# Fitting a Minibinder to a Bacterial DinB Superfamily Protein

Water-avoiding and water-seeking groups sit side by side at this site on a bacterial DinB superfamily protein. Its helices and loops mix aromatic and aliphatic side chains with histidines, asparagines and arginines. A binder has to cover the oily surfaces without leaving buried polar groups unpaired.

Target sequence: MASSLIGVLKILFTRDLTKLREEISRYENEENLWRVAPGTTNSGGNLCLHLIGNLNTYIAAEFGGTGYVRDRAHEFAGKDIPVAELLVMIDRTIVDVNKGLDEVAEEQLLQDYPQLVFAEKTTTEYFLVHLAGHLSYHLGQINYHRRMLEAG

Starting binder, 64 residues: GTVRWSGKVVKNFLEILRPPPSPETEGLRRLLERFLARDPDDDAIFEVPREAAEAIQRLVAENI

Co-folded model of the target and the binder:
Amino acid sequence: MASSLIGVLKILFTRDLTKLREEISRYENEENLWRVAPGTTNSGGNLCLHLIGNLNTYIAAEFGGTGYVRDRAHEFAGKDIPVAELLVMIDRTIVDVNKGLDEVAEEQLLQDYPQLVFAEKTTTEYFLVHLAGHLSYHLGQINYHRRMLEAG
Amino acid sequence: GTVRWSGKVVKNFLEILRPPPSPETEGLRRLLERFLARDPDDDAIFEVPREAAEAIQRLVAENI
């Protein structure tokens, strides 16, 4: 019996990465992508790079064998990347996340996610659901970053 | 109380928390660095104050 969780996750990741693509494209002043709003620690552009790095590491590379090598320092120190380049990266991430999820067998969902990410290993299904929530969490931060910096 | 974390967990958390530290994270990162300075072995066991462990875990979950 095919797992419905993977099918649901593919829908949610595609939905929310598409929303991320839209949010990035909606910045009227591209420089605002790289500003840190008052009371916060990360720009919308850096959160975007972070989400790309997160999903390419934990889904695309782990299950899809893409060979992606994470550069976490760049996720938070990078700046002034053209919007068009970010959109290409998001589009590739959608493809590679979906390919990676296709490689997750039903029995793997109840097994430990292969990497020790938290204080203890979690099941693969727990971790994948965490990643979906993590995407939505930062997507909300990016939405408010844009709205706050471009209010007026 | 405290929770017990291995040196491997501490190293993983330091890597996750490495990108530009905020004032909020800097003290927590220094605590973990001091643990590893005492014993850098992956198999070391550290007793981490519960409040610090909870704060670190929230930041880790946000920053993975």

All structures and binding changes here are computed rather than measured.

At the start, the binder's first helix lies against the target's Leu116 to Ala119 loop and Arg72, and the following binder loop reaches the target's Phe76. The end of the binder's third helix meets the target's His130, His134, Tyr137 and His138, with the binder's terminal Ile64 among nearby aromatic rings. Each mutant is compared with the parent, the best design so far.

## V60A and I64Q

Problem: Would V60A with I64Q tighten or loosen the grip on the target?

Solution: Loosen it greatly, the model predicts. The parent's Val60 rests on the target's Phe118, while Ile64 nestles among the target's Tyr58, Val117, Phe118, Phe127 and His130. The mutant has no reliable placement. Shrinking one nonpolar side chain and making the other polar plausibly undermines this cluster.

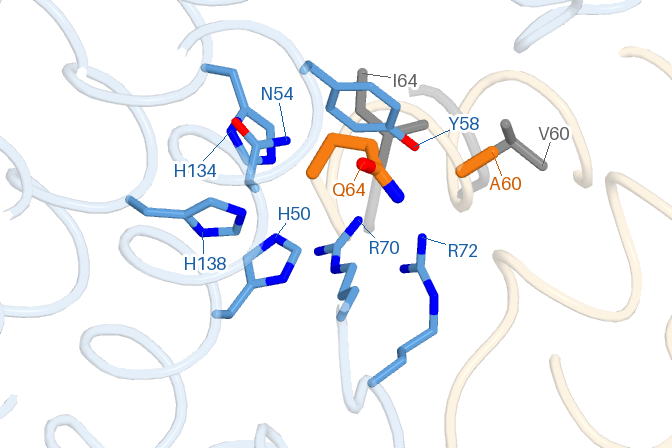
V60A and I64Q laid onto the parent's pose near the target's Asn54, Tyr58 and His134, with old side chains gray, new ones orange and target residues blue. Here and below, any dashes link polar atoms that lie close in one sampled model; the discussion ignores those that don't recur across predictions.

## W5Y and A61S

Problem: How is binding affected by W5Y and A61S?

Solution: Hardly at all, by prediction, so the parent stays. Tyr5 covers the target's Ala119 as tryptophan does. Ser61 keeps alanine's hydrogen bond to the target's His130, which comes from the backbone and so needs no particular side chain.

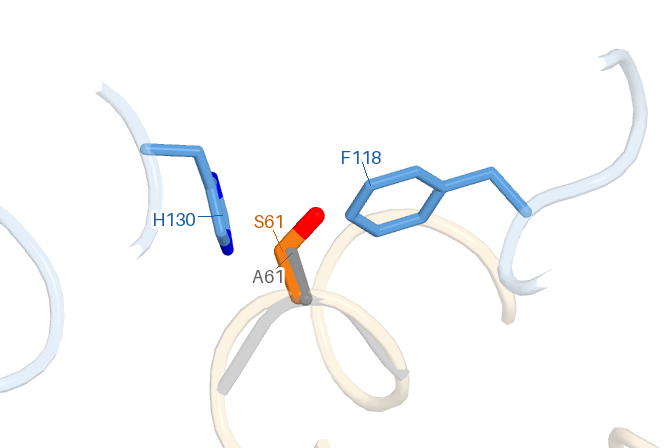
A61S beside the target's Phe118 and His130.

## V9A and I16V

Problem: With V9A and I16V, would you expect a stronger or weaker binder?

Solution: Weaker, as modelled. In the binder's first helix, Val9 sits against the target's Ala119, but alanine only grazes it and Leu116. Val16 keeps isoleucine's contact with the target's Arg72, while the binder's Ile64 loses the target's His130. Thinner packing at position 9 is a likely contributor.

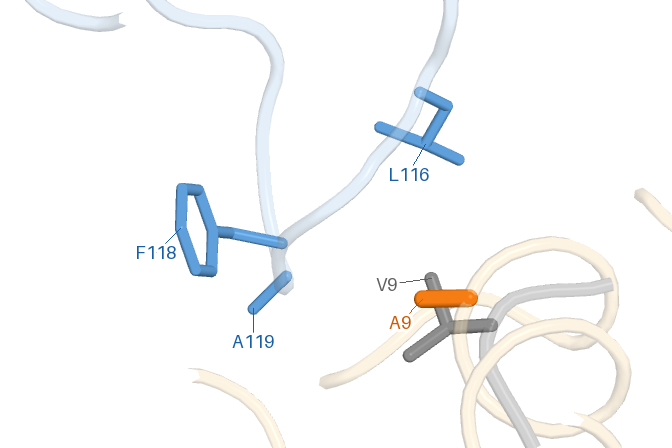
V9A near the target's Leu116, Phe118 and Ala119.

## N12Q and F13R

Problem: Imagine the parent with only N12Q and F13R changed. How would its affinity compare?

Solution: Predicted affinity is much lower. The parent's Asn12 hydrogen-bonds to the backbone of the target's Leu116, and Phe13 lies on the target's Phe118 and Ala119. No convincing complex emerges for the mutant. The longer amide may overshoot its partner, and a charge probably suits that nonpolar patch poorly.

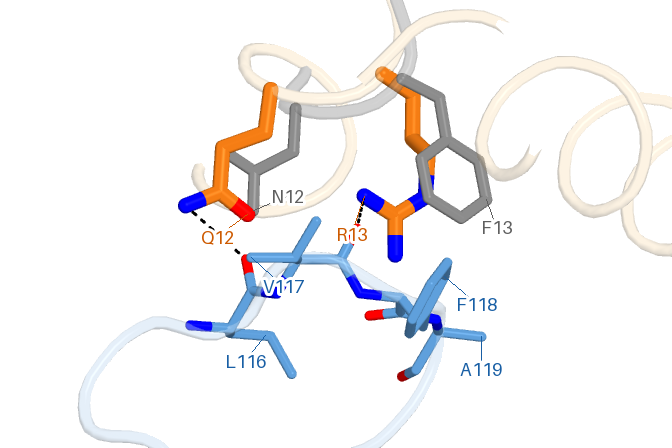
N12Q and F13R along the target's Leu116, Val117, Phe118 and Ala119.

## R18L and P19Y

Problem: Are R18L and P19Y worth making?

Solution: Not for binding; no change is expected, and the parent stays. Arg18 only brushes the target's Ala73, and leucine finds no lasting partner. In the binder's loop, Tyr19 keeps proline's packing against the target's Arg72 and Phe76 and adds Ala73. The binder's backbone at 19 and 64 also gains hydrogen bonds to that arginine, yet the additions bring no net benefit.

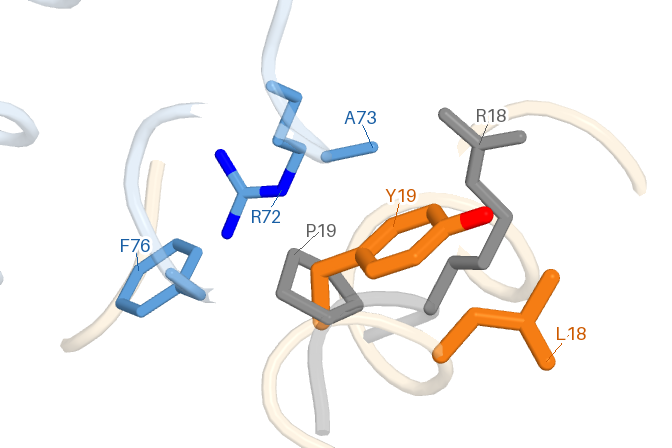
R18L and P19Y by the target's Arg72, Ala73 and Phe76.

## I16E and P19M

Problem: Is binding impaired by I16E and P19M?

Solution: Yes, severely, in the prediction. The parent's Ile16 and Pro19 both lean on the target's Arg72, with the proline also reaching Phe76. The mutant cannot be placed with confidence. Glutamate could in principle pair with arginine, but nonpolar packing may matter more here, and methionine gives up proline's rigidity.

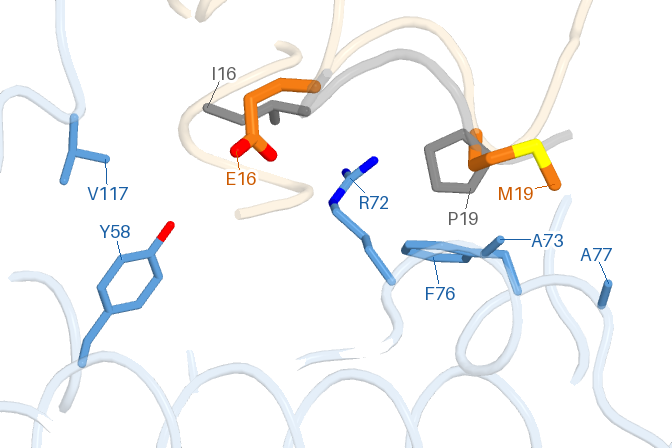
I16E and P19M near the target's Tyr58, Arg72 and Phe76.

## E15D and I64G

Problem: Would E15D with I64G tighten or loosen the hold?

Solution: The modelled hold is far looser. Asp15 forms a salt bridge with the target's Arg72, which glutamate scarcely reaches. Gly64 still hydrogen-bonds through its backbone to the target's Asn54 and Arg70, and adds Tyr58, but all of isoleucine's packing disappears. Polar contacts apparently cannot make up for an empty pocket.

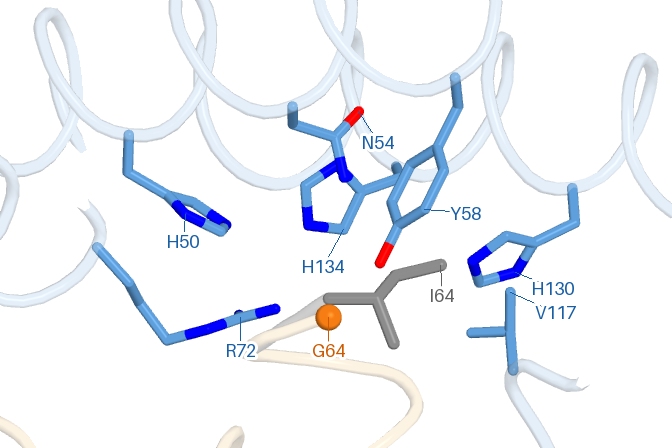
I64G amid the target's Asn54, Tyr58, Val117 and His130.

## K8W and I64V

Problem: What do K8W and I64V do to binding?

Solution: They are predicted to harm it badly. Trp8 takes over lysine's contact with the target's Leu116, and the binder's Asn12 gains a hydrogen bond to the target's Val117 backbone. Val64 retains the target's Tyr58, Val117 and Phe118 but falls short of Phe127 and His130. An underfilled pocket is again plausible, although tryptophan may share the blame.

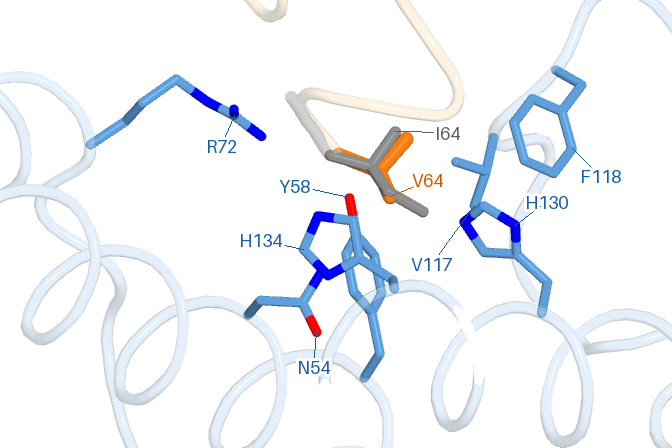
I64V facing the target's Tyr58, Val117, Phe118 and His130.

## K8V and P20F

Problem: Would K8V and P20F give a stronger or weaker binder?

Solution: A weaker one is predicted. Val8 is too short to lie along the target's Leu116 as lysine does. Phe20 preserves proline's contact with the target's Phe76 but gains no other, and may leave the binder's loop floppier.

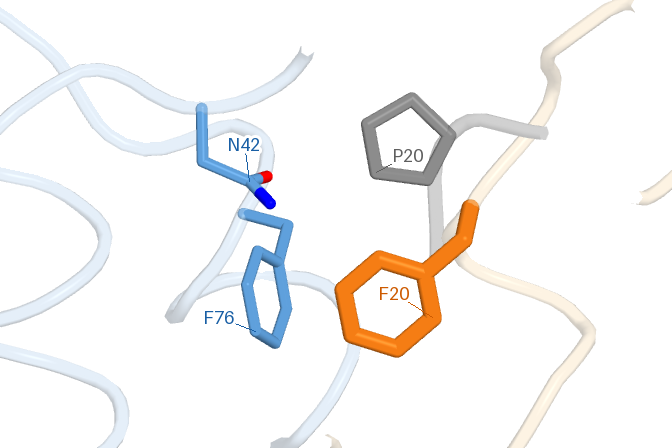
P20F next to the target's Asn42 and Phe76.

## E15D and R18V

Problem: Suppose a mutant differs from the parent only by E15D and R18V. How does its affinity compare?

Solution: Computed affinity is roughly unchanged, so the parent stays. This time Asp15, like glutamate, hardly meets the target's Arg72. Val18 settles against the target's Arg72 and Phe76, where arginine only skims Ala73, but the binder's Pro19 loses that phenylalanine, which looks like an even trade. The tolerance of E15D here points toward I64G as the cause of the earlier drop.

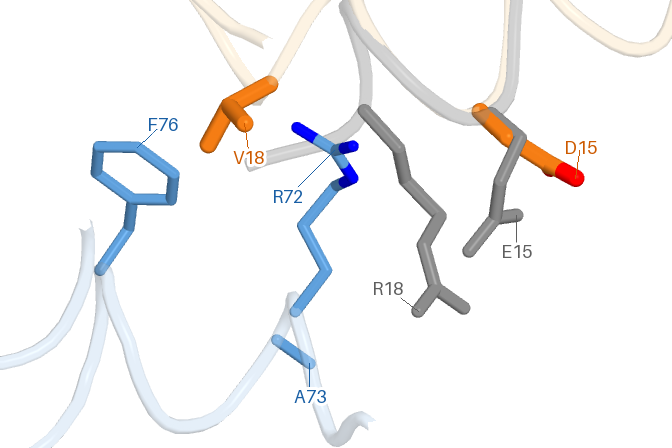
E15D and R18V near the target's Arg72, Ala73 and Phe76.

## F13Y and N63V

Problem: Is it worth introducing F13Y and N63V?

Solution: Probably not; binding is predicted to fall sharply. Tyr13 keeps phenylalanine's packing and adds a hydrogen bond to the target's Ala119 backbone. Val63 keeps asparagine's backbone bond to the target's Arg72 and picks up Phe76, while the binder's Ala61 gains the target's Phe118. However, the binder's Lys8 and Asn12 both let go of the target's Leu116, and its Ile64 loses the target's His130. The local gains may come from a shift that spoils the wider fit.

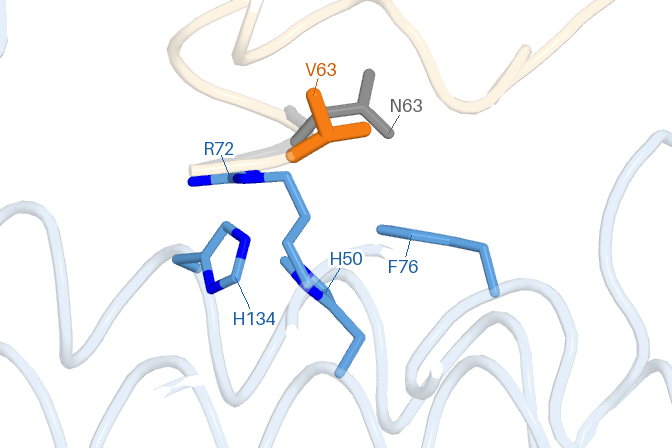
N63V near the target's His50, Arg72, Phe76 and His134.

## E15Q and I16R

Problem: Do E15Q and I16R impair binding?

Solution: Yes, the predicted damage is large. The parent's Glu15 is marginal to the interface, whereas Ile16 presses on the target's Arg72. The mutant's position is uncertain. Removing a negative charge and adding a positive one beside that arginine plausibly causes repulsion.

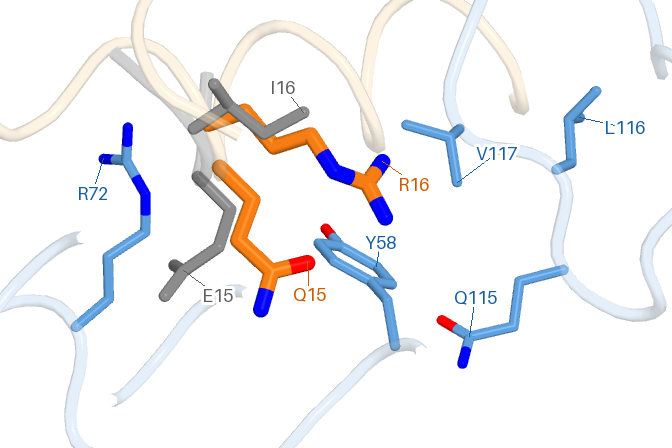
E15Q and I16R near the target's Tyr58, Arg72 and Val117.

## S22N and E62P

Problem: Would S22N with E62P tighten or loosen the grip?

Solution: Loosen it substantially, as computed. The parent's Ser22 merely grazes the target's Thr41. Glu62 packs against and hydrogen-bonds to the target's Tyr137, while its backbone bonds to the target's His134 and His138. No dependable arrangement is found for the mutant. Proline may distort the helix end that presents this backbone.

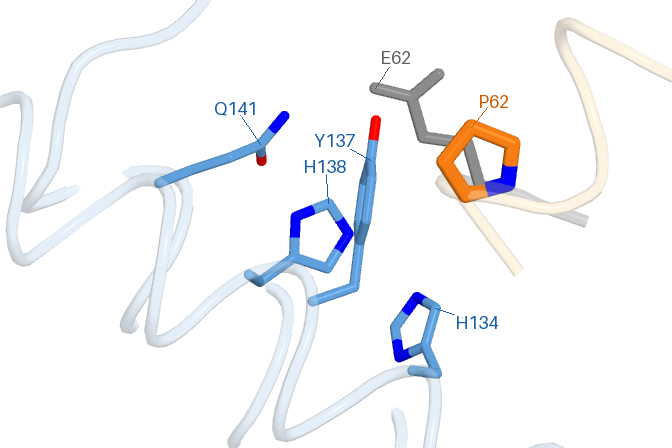
E62P beside the target's His134, Tyr137 and His138.

## P19S and V60Y

Problem: How does binding respond to P19S and V60Y?

Solution: Very negatively, in the model. The parent's Pro19 covers the target's Arg72 and Phe76, and Val60 fits against the target's Phe118. The mutant lacks a trustworthy binding mode. Serine offers little packing surface, and tyrosine may be too bulky for valine's place.

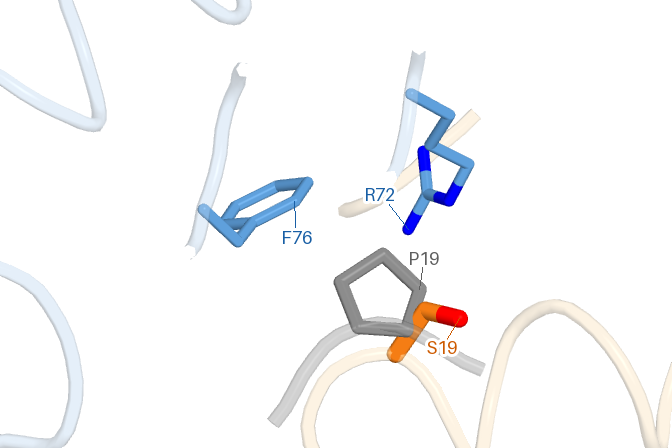
P19S by the target's Arg72 and Phe76.

## I16Q and E62S

Problem: With I16Q and E62S, would you call the binder stronger or weaker?

Solution: Much weaker, by prediction. The replacements remove the parent's nonpolar Ile16 from the target's Arg72 and its acidic Glu62 from the target's Tyr137, and the resulting complex is too uncertain to interpret. Position 16 may again object to a polar group, or serine may be too small to cover the tyrosine.

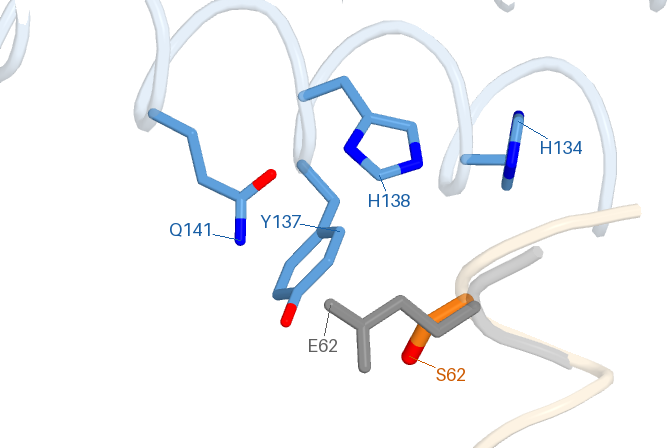
E62S near the target's His134, Tyr137 and His138.

## I16V and P19Y

Problem: Picture the parent carrying just I16V and P19Y. How would its affinity compare?

Solution: Predicted affinity is higher, and this mutant becomes the parent. Val16 and Tyr19 both keep their predecessors' packing on the target's Arg72 and add backbone hydrogen bonds to it. Tyr19 trades the target's Phe76 for Ala73, and the binder's Val9 gains the target's Leu116. A snugger fit around the arginine seems to outweigh two losses: the binder's Glu62 hydrogen bond to the target's Tyr137, and its Ile64 contact with the target's His130. Neither replacement gave a gain with its earlier companion, so neither earns sole credit.

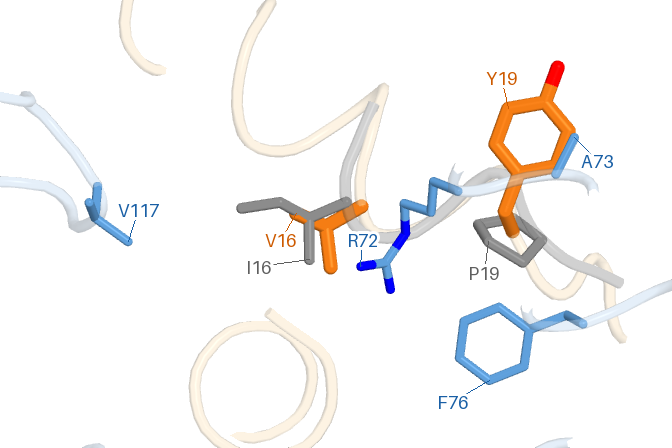
I16V and P19Y around the target's Arg72, Ala73 and Phe76.

## E62D and I64F

Problem: Are E62D and I64F worthwhile?

Solution: Probably, yes. A gain in binding is predicted, and both are carried forward. Asp62 preserves glutamate's backbone bonds to the target's His134 and His138 and its packing on Tyr137. Phe64 keeps isoleucine's packing partners and extends to the target's His130, Leu131 and His134. Its backbone exchanges the target's Asn54 for Arg72, while the binder's Val16 loses its bond to that arginine. Fuller occupation of the aromatic pocket is the likeliest explanation, though the replacements are not tested apart.

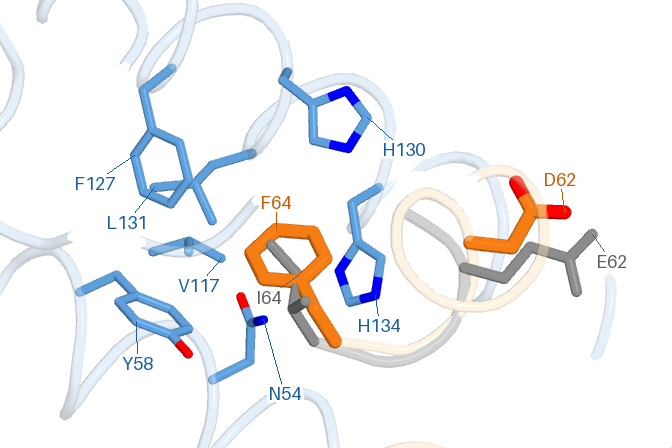
E62D and I64F with the target's Tyr58, Phe127, His130, Leu131 and His134.

## Y19H and Q57E

Problem: Is binding impaired by Y19H and Q57E?

Solution: Not at all; it is predicted to improve, and both are kept. His19 repeats tyrosine's packing on the target's Arg72 and Ala73 and its backbone bond to the arginine. Glu57, in the third helix, remains as remote from the target's Ala119 as glutamine, and the binder's Lys8 loses the target's Leu116. These contacts do not account for the gain.

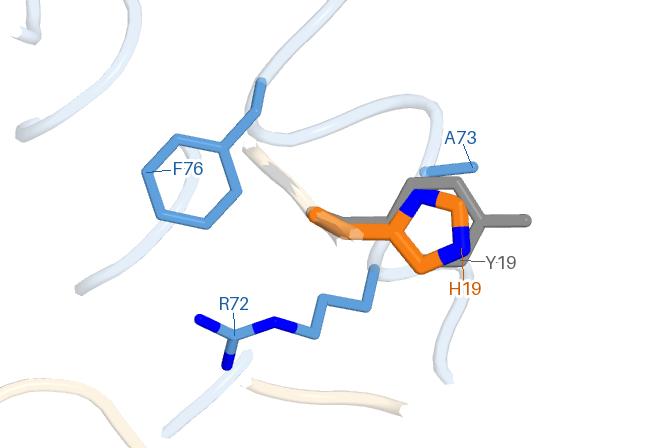
Y19H beside the target's Arg72, Ala73 and Phe76.

## The resulting design

The best design carries I16V, P19H, Q57E, E62D and I64F. Its interface is modelled with confidence, and its predicted binding is far better than that of the starting binder.

Final sequence: GTVRWSGKVVKNFLEVLRHPPSPETEGLRRLLERFLARDPDDDAIFEVPREAAEAIERLVADNF

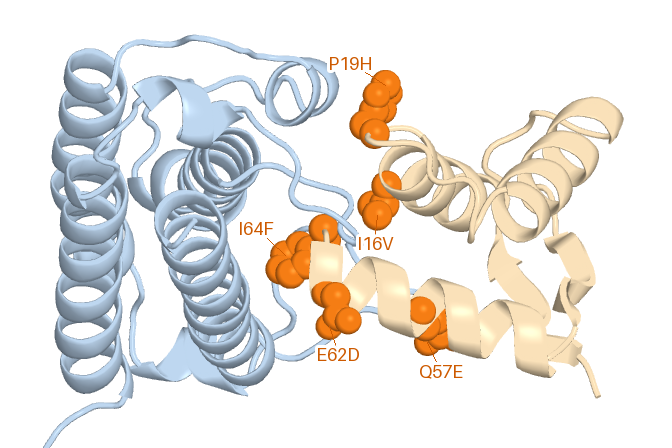
The final complex, with the target pale blue, the binder pale orange and side chains that differ from the start as orange spheres.

## What this target wants

Because the replacements come in pairs, preferences at single positions are inferences. The predictions favor a large nonpolar side chain at binder position 64, with phenylalanine filling the pocket around the target's Tyr58, Phe118 and Phe127. Beside it, they favor valine at binder position 60 and an acidic residue at 62, with the backbone from 61 to 64 positioned to hydrogen-bond to the target's histidines and arginines.

Along the target's Leu116 to Ala119 loop, the predictions favor the binder's Val9, Asn12 and Phe13, with either tryptophan or tyrosine at 5. Around the target's Arg72 and Phe76, they favor a branched nonpolar residue at binder position 16, a ring such as histidine at 19, and proline at 20.

The changes to avoid are those that accompany predicted losses: smaller or polar residues at 64, polar or charged ones at 16, serine or methionine at 19, proline or serine at 62, and alanine or tyrosine at 60. Extra salt bridges and hydrogen bonds appear to be poor compensation for lost packing.